# Substitutions in a nanobody against a phage anti-repressor protein

The nanobody covered a largely hydrophobic surface of a phage anti-repressor protein, where a helix bearing leucine, isoleucine and aromatic side chains lay beside the N-terminal part of the chain.

Target sequence, possibly one domain of the protein: MENQLMFNFEGESVRTVVKDNQTYFVGNEVAKILGYSNYRNAINNHAEDEDKLRTQIRYAGQLRNVTLINESGLYSLIFSSKLE

Starting nanobody: EVQLVESGGGLVQPGGSLRLSCAASGSTSGTLVSAWYRQAPGKGRELVAGIISDGDTKYADSVKGRFTISRDNAKNTLYLQMNSLRPEDTAVYYCAFFILDYARQELTRYWGQGTLVTVSS

A model of the two together, with the target as the first chain:
Amino acid sequence: MENQLMFNFEGESVRTVVKDNQTYFVGNEVAKILGYSNYRNAINNHAEDEDKLRTQIRYAGQLRNVTLINESGLYSLIFSSKLE
Amino acid sequence: EVQLVESGGGLVQPGGSLRLSCAASGSTSGTLVSAWYRQAPGKGRELVAGIISDGDTKYADSVKGRFTISRDNAKNTLYLQMNSLRPEDTAVYYCAFFILDYARQELTRYWGQGTLVTVSS
């Protein structure tokens, strides 16, 4: 069981998980806030393998497959995002 | 609260150089990335270059080999050295700090007010 926290980024919530004393962000939620149209493609193209962890987390009582990203993965998505 | 102040913009001929500075005040602990963006007239704001706390950098393809981002942590200042400037580099340049605050559970993007760079004969 992982600890989940909600971070506020520009008025939107991003779920975070602490695992092995490291904080991870739910990659799809970051990609959504940053305006990527294809979240899986954004993560695959821009986050390095060592910066992501595929796992299951609990959303409203349901287990869901997610890709977690660390701070470096978060940086990579921020850097590659387009601002409108 | 963090405040960012850009300086170093101006008018320069093609092929010339400029160095932009972004002085940060306030607490910048937790900075995930410091970056330069630019916005040309009639266009959206685009990322130019970014640097993270370990010194790793990334550049937009249009500026690679010509621009260098760096940070002086002692002065809390972000720099952009711009060489071989072209008319298409004309834009308002903004610095941004992305600060990750675990205690407040916030990721916050701070902007400067911008500095104008004009590359023209």

Residues are numbered sequentially along each chain, not by an antibody scheme. At the start, CDR1, CDR2 and the framework covered the target's Tyr75, Phe79 and Leu83, while CDR3 ran along its Met6 to Glu10.

All structures and binding effects here were computed rather than measured. Each candidate was built on, and compared with, the parent: the best design up to that point.

## D101N

D101N, in CDR3, was computed to be neutral, and the parent stayed. Both aspartate and asparagine only grazed the target's Phe7, so the charge apparently mattered little.

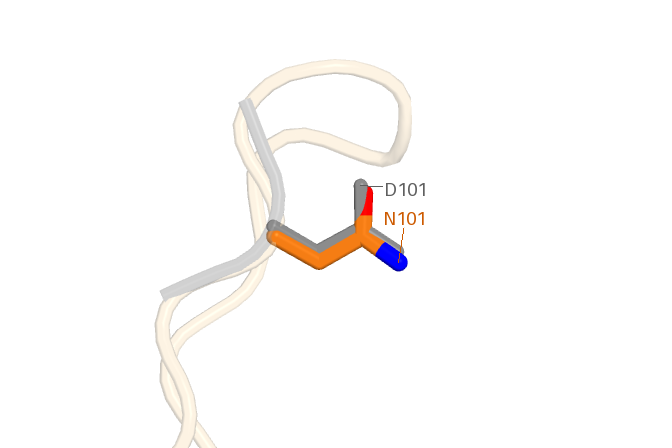
D101N, with no target residue near enough to draw; close-ups show old side chains in gray, new ones in orange and target residues in blue. The close-ups each come from a single predicted structure, whose polar contacts are dashed; the discussion ignores those that don't recur across predictions.

## L100F

L100F was computed to be unfavorable and was dropped. This CDR3 leucine had rested against the target's Phe7, Phe25 and Glu71. Phenylalanine kept Phe25 but otherwise moved to Thr16 and Thr23. The pose shifted and the binder's Tyr102 lost packing, suggesting that the ring was too bulky for the original arrangement.

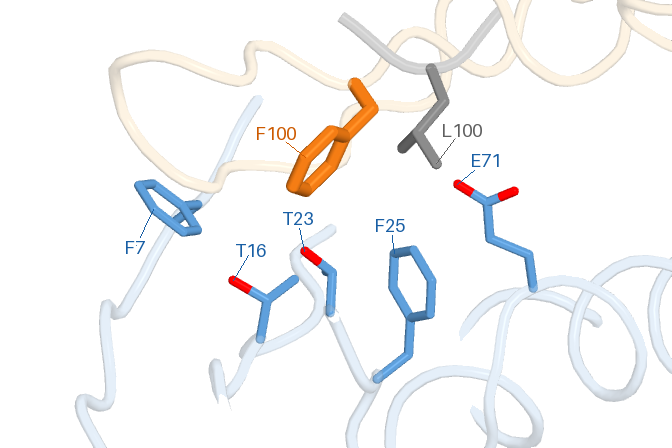
L100F with the target's Phe7, Thr16, Thr23, Phe25 and Glu71.

## K58R

In CDR2, K58R was computed to be favorable and became the parent. Like lysine, arginine lay against the target's Tyr75 and Phe79 and hydrogen-bonded to Ser76. Its flat guanidinium group may suit aromatic neighbors better. Packing also appeared elsewhere, including between the binder's Arg45 and the target's Leu83.

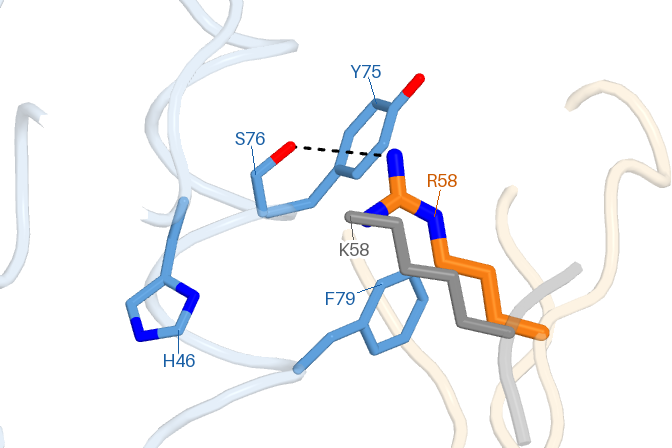
K58R with the target's His46, Tyr75, Ser76 and Phe79.

## Y102T

Y102T was computed to be strongly unfavorable and was discarded. The CDR3 tyrosine had touched the target's Phe7, Thr23 and Glu71, with a hydrogen bond to the glutamate. Threonine, probably too short, made no lasting contact, and the binder's Leu32 and Leu100 also lost packing.

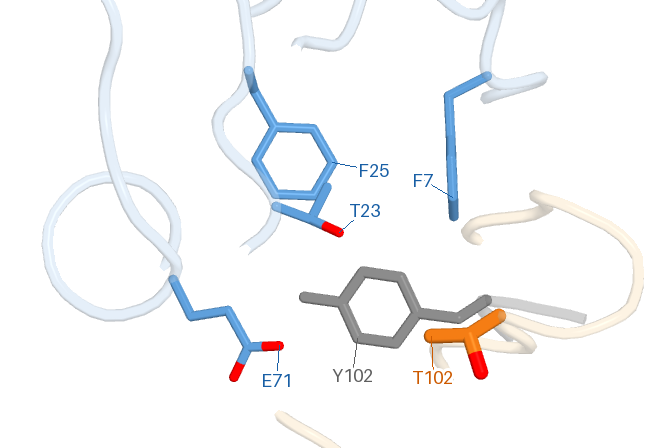
Y102T with the target's Phe7, Thr23, Phe25 and Glu71.

## F98Y

Adding a hydroxyl in CDR3 with F98Y was computed to be favorable, and it joined K58R in the parent. Either ring sat against the target's Ile78, so the contacts did not explain the gain.

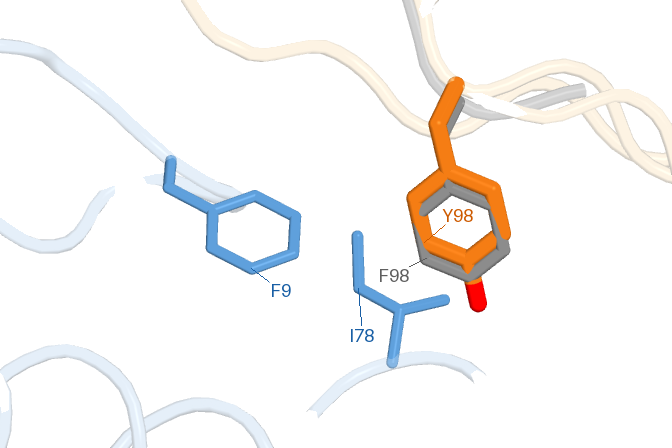
F98Y with the target's Phe9 and Ile78.

## I52K

I52K came out about even in the computation and was not kept. The CDR2 isoleucine had covered the target's Tyr75 and Phe79. Lysine retained Tyr75, gave up Phe79 and hydrogen-bonded to Ser72, perhaps offsetting lost packing with a polar contact.

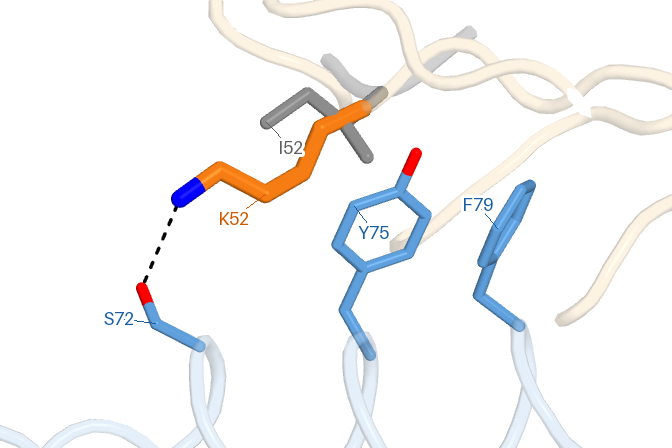
I52K with the target's Ser72, Tyr75 and Phe79.

## I51D

Next door, I51D was computed to be unfavorable, leaving the parent unchanged. Both residues only brushed the target's Phe79, so the interface offered no explanation. This isoleucine usually points into a nanobody's core, where a charge would be costly.

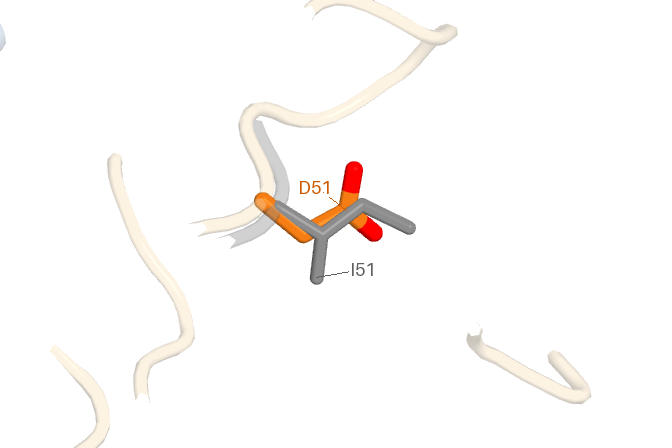
I51D, with no target residue near enough to draw.

## L100F, D101Q and Y102L

Together, L100F, D101Q and Y102L were computed to be strongly unfavorable and were rejected. Phenylalanine again moved to the target's Thr16 and Thr23, while the glutamine and new leucine had no stable partners. The pose shifted, and the binder's Gln105 lost its hydrogen bond to the backbone of the target's Met6. CDR3 seemed to have loosened, though no single substitution could be blamed.

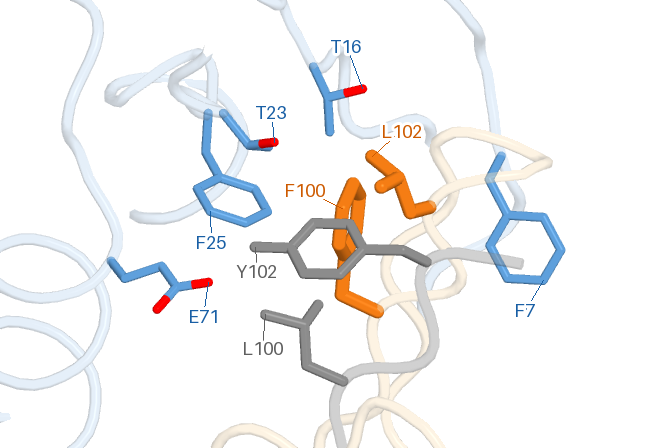
L100F and Y102L with the target's Phe7, Thr16, Thr23, Phe25 and Glu71.

## Y98L

Y98L was computed to be highly unfavorable, so tyrosine stayed. Leucine touched the target's Phe9 instead of Ile78, and CDR1 lost packing against Leu74, Tyr75 and Phe79 on the same helix. New hydrogen bonds from CDR2 did not compensate. An aromatic ring here may help seat the binder on the helix.

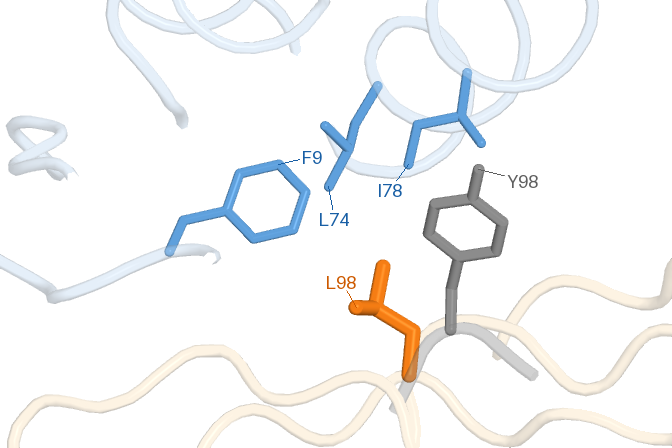
Y98L with the target's Phe9, Leu74 and Ile78.

## Y102L

On its own, Y102L was computed to be strongly unfavorable and was set aside. Leucine kept the target's Phe7 but lost Thr23 and Glu71, including the hydrogen bond. In this pose, hydrophobicity alone apparently could not replace tyrosine's reach and hydroxyl.

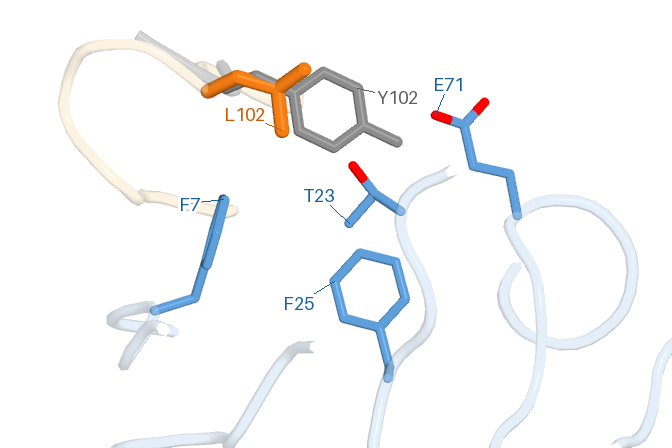
Y102L with the target's Phe7, Thr23, Phe25 and Glu71.

## L32A, I51V and L107W

The combination of L32A, I51V and L107W was computed to be very unfavorable and went no further. In CDR1, alanine kept the target's Tyr75 but lost Leu74, while the CDR2 valine remained peripheral. In CDR3, tryptophan preserved leucine's backbone pairing with the target's Asn8 and its packing on Phe9 and Leu74, adding Leu34 and Ile78. That broader contact did not rescue the candidate, and the individual effects could not be separated.

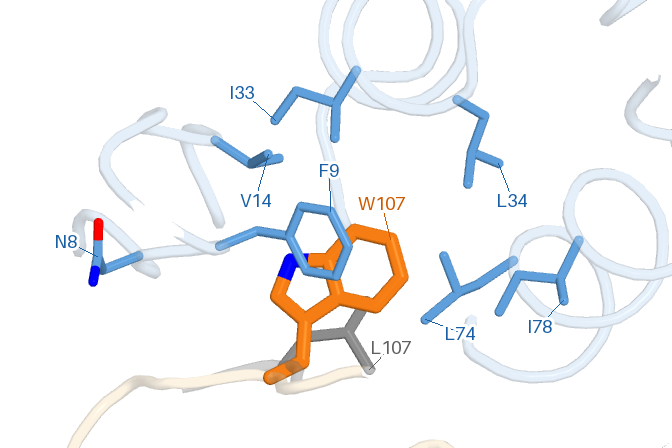
L107W with the target's Asn8, Phe9, Val14, Ile33, Leu34, Leu74 and Ile78.

## L32Q, L100V and Q105G

L32Q, L100V and Q105G were jointly computed to be strongly unfavorable, and the parent remained. Position 32 lost the target's Leu74, and the shorter valine kept Phe7 but not Phe25 or Glu71. Glycine preserved backbone pairing with Asn8 while giving up glutamine's contacts with Leu5, Met6 and Phe7. The combined loss of packing was a plausible cause.

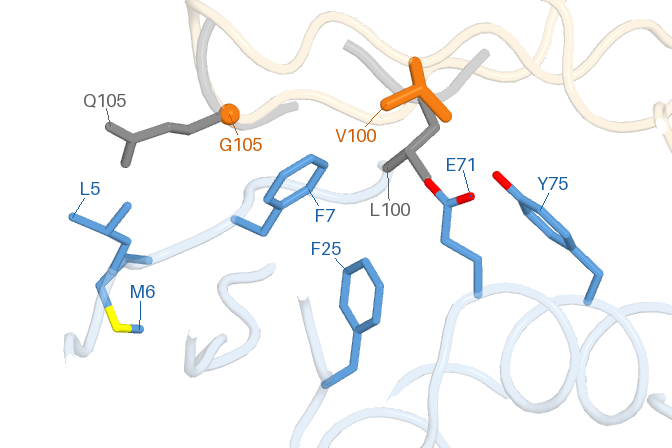
Q105G and L100V with the target's Leu5, Met6, Phe7, Phe25, Glu71 and Tyr75.

## R109N

Near the end of CDR3, R109N was computed to be unfavorable and was not adopted. Arginine had formed a salt bridge with the target's Glu10. Neutral asparagine still touched the glutamate but could not pair with its charge, which likely explained the decline.

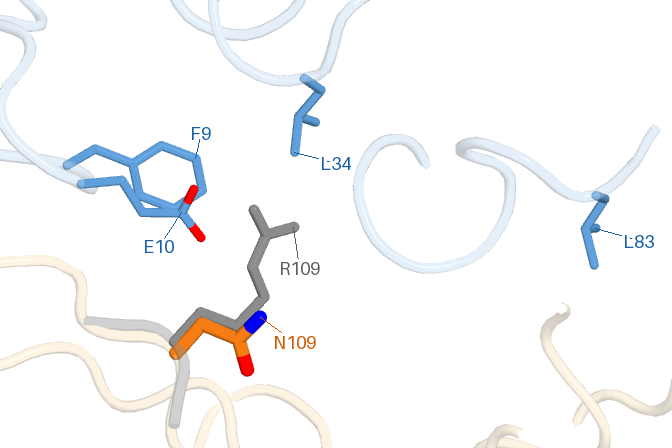
R109N with the target's Phe9, Glu10, Leu34 and Leu83.

## R109H

R109H was computed to be strongly unfavorable, so arginine stayed. Histidine hydrogen-bonded to the target's Glu10 but formed no salt bridge, and the framework's Tyr37 and Arg45 lost contact with the target's Leu83. Both replacements suggested that this position wanted a long, positive side chain.

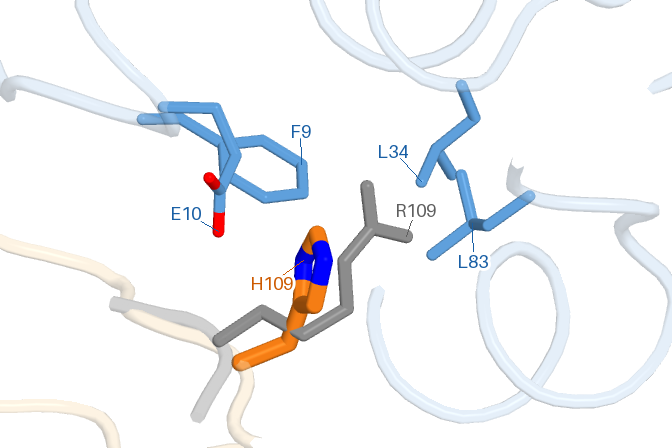
R109H with the target's Phe9, Glu10, Leu34 and Leu83.

## L107A

Trimming CDR3 with L107A was computed to be unfavorable, and leucine was retained. Alanine kept the target's Asn8 and Phe9, and added packing on Phe7 and backbone pairing with Glu10. It no longer reached Leu74, however, and that hydrophobic contact may have been worth more.

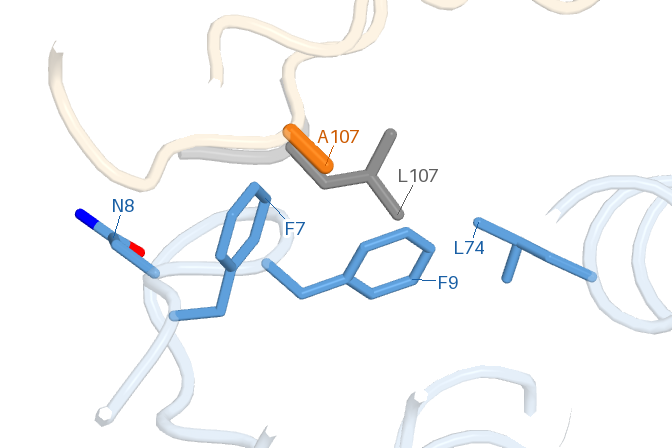
L107A with the target's Phe7, Asn8, Phe9 and Leu74.

## L32M, Y102N and E106T

L32M, Y102N and E106T were computed to be favorable as a set and gave a new parent. Where leucine had touched the target's Leu74 and Tyr75, the longer methionine reached Phe25, Glu71 and Leu74. Asparagine gave up tyrosine's contacts and only skimmed Thr23. Position 106 remained marginal, moving from beside Phe7 and Asn8 to beside Val14 and Thr16.

The pose shifted, with the binder's Leu100 moving onto the target's Thr16 and Thr23. Methionine took over its former partners Phe25 and Glu71, which may have made the tyrosine dispensable, but no substitution was isolated.

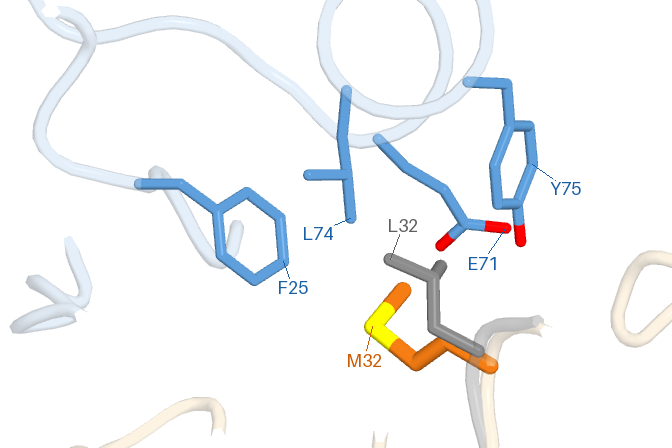
L32M with the target's Phe25, Glu71, Leu74 and Tyr75, the old binder overlaid on the new pose.

## The final design

The best design carried L32M, K58R, F98Y, Y102N and E106T. It was computed to be far more favorable than the start, with a confidently predicted interface.

Final sequence: EVQLVESGGGLVQPGGSLRLSCAASGSTSGTMVSAWYRQAPGKGRELVAGIISDGDTRYADSVKGRFTISRDNAKNTLYLQMNSLRPEDTAVYYCAFYILDNARQTLTRYWGQGTLVTVSS

CDR3 now paired along a different stretch of the target, a strand. The binder's Gln105, Leu107 and Arg109 made backbone hydrogen bonds with the target's Thr16, Val14 and Glu12, respectively, and Arg109's salt bridge had moved to Glu12.

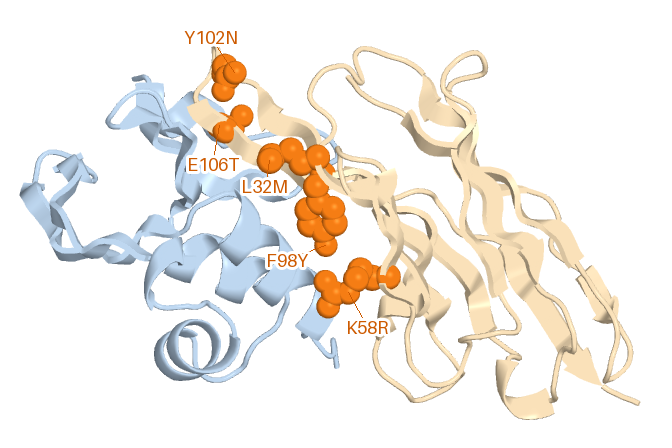
The final complex, with the target pale blue, the binder pale orange and the substituted side chains as orange spheres.

## What this target wants

The predictions favored hydrophobic coverage of the target's helix. On the binder, that meant an aromatic residue at 98, preferably tyrosine, against the target's Ile78, and leucine at 107 and a long nonpolar side chain at 32 reaching its Leu74. The binder's Val33, Leu47, Ile52 and Arg58 covered the region around the target's Tyr75 and Phe79, with arginine preferred over lysine at 58. Framework residues held the target's Leu83.

They also favored CDR3 backbone pairing with the target, and arginine at 109 beside a target glutamate. They disfavored aspartate at binder position 51, leucine at 98, phenylalanine at 100, alanine at 107 and neutral replacements at 109. Tyr102 was costly to replace alone, and its loss was tolerated only alongside L32M and E106T, in a shifted pose.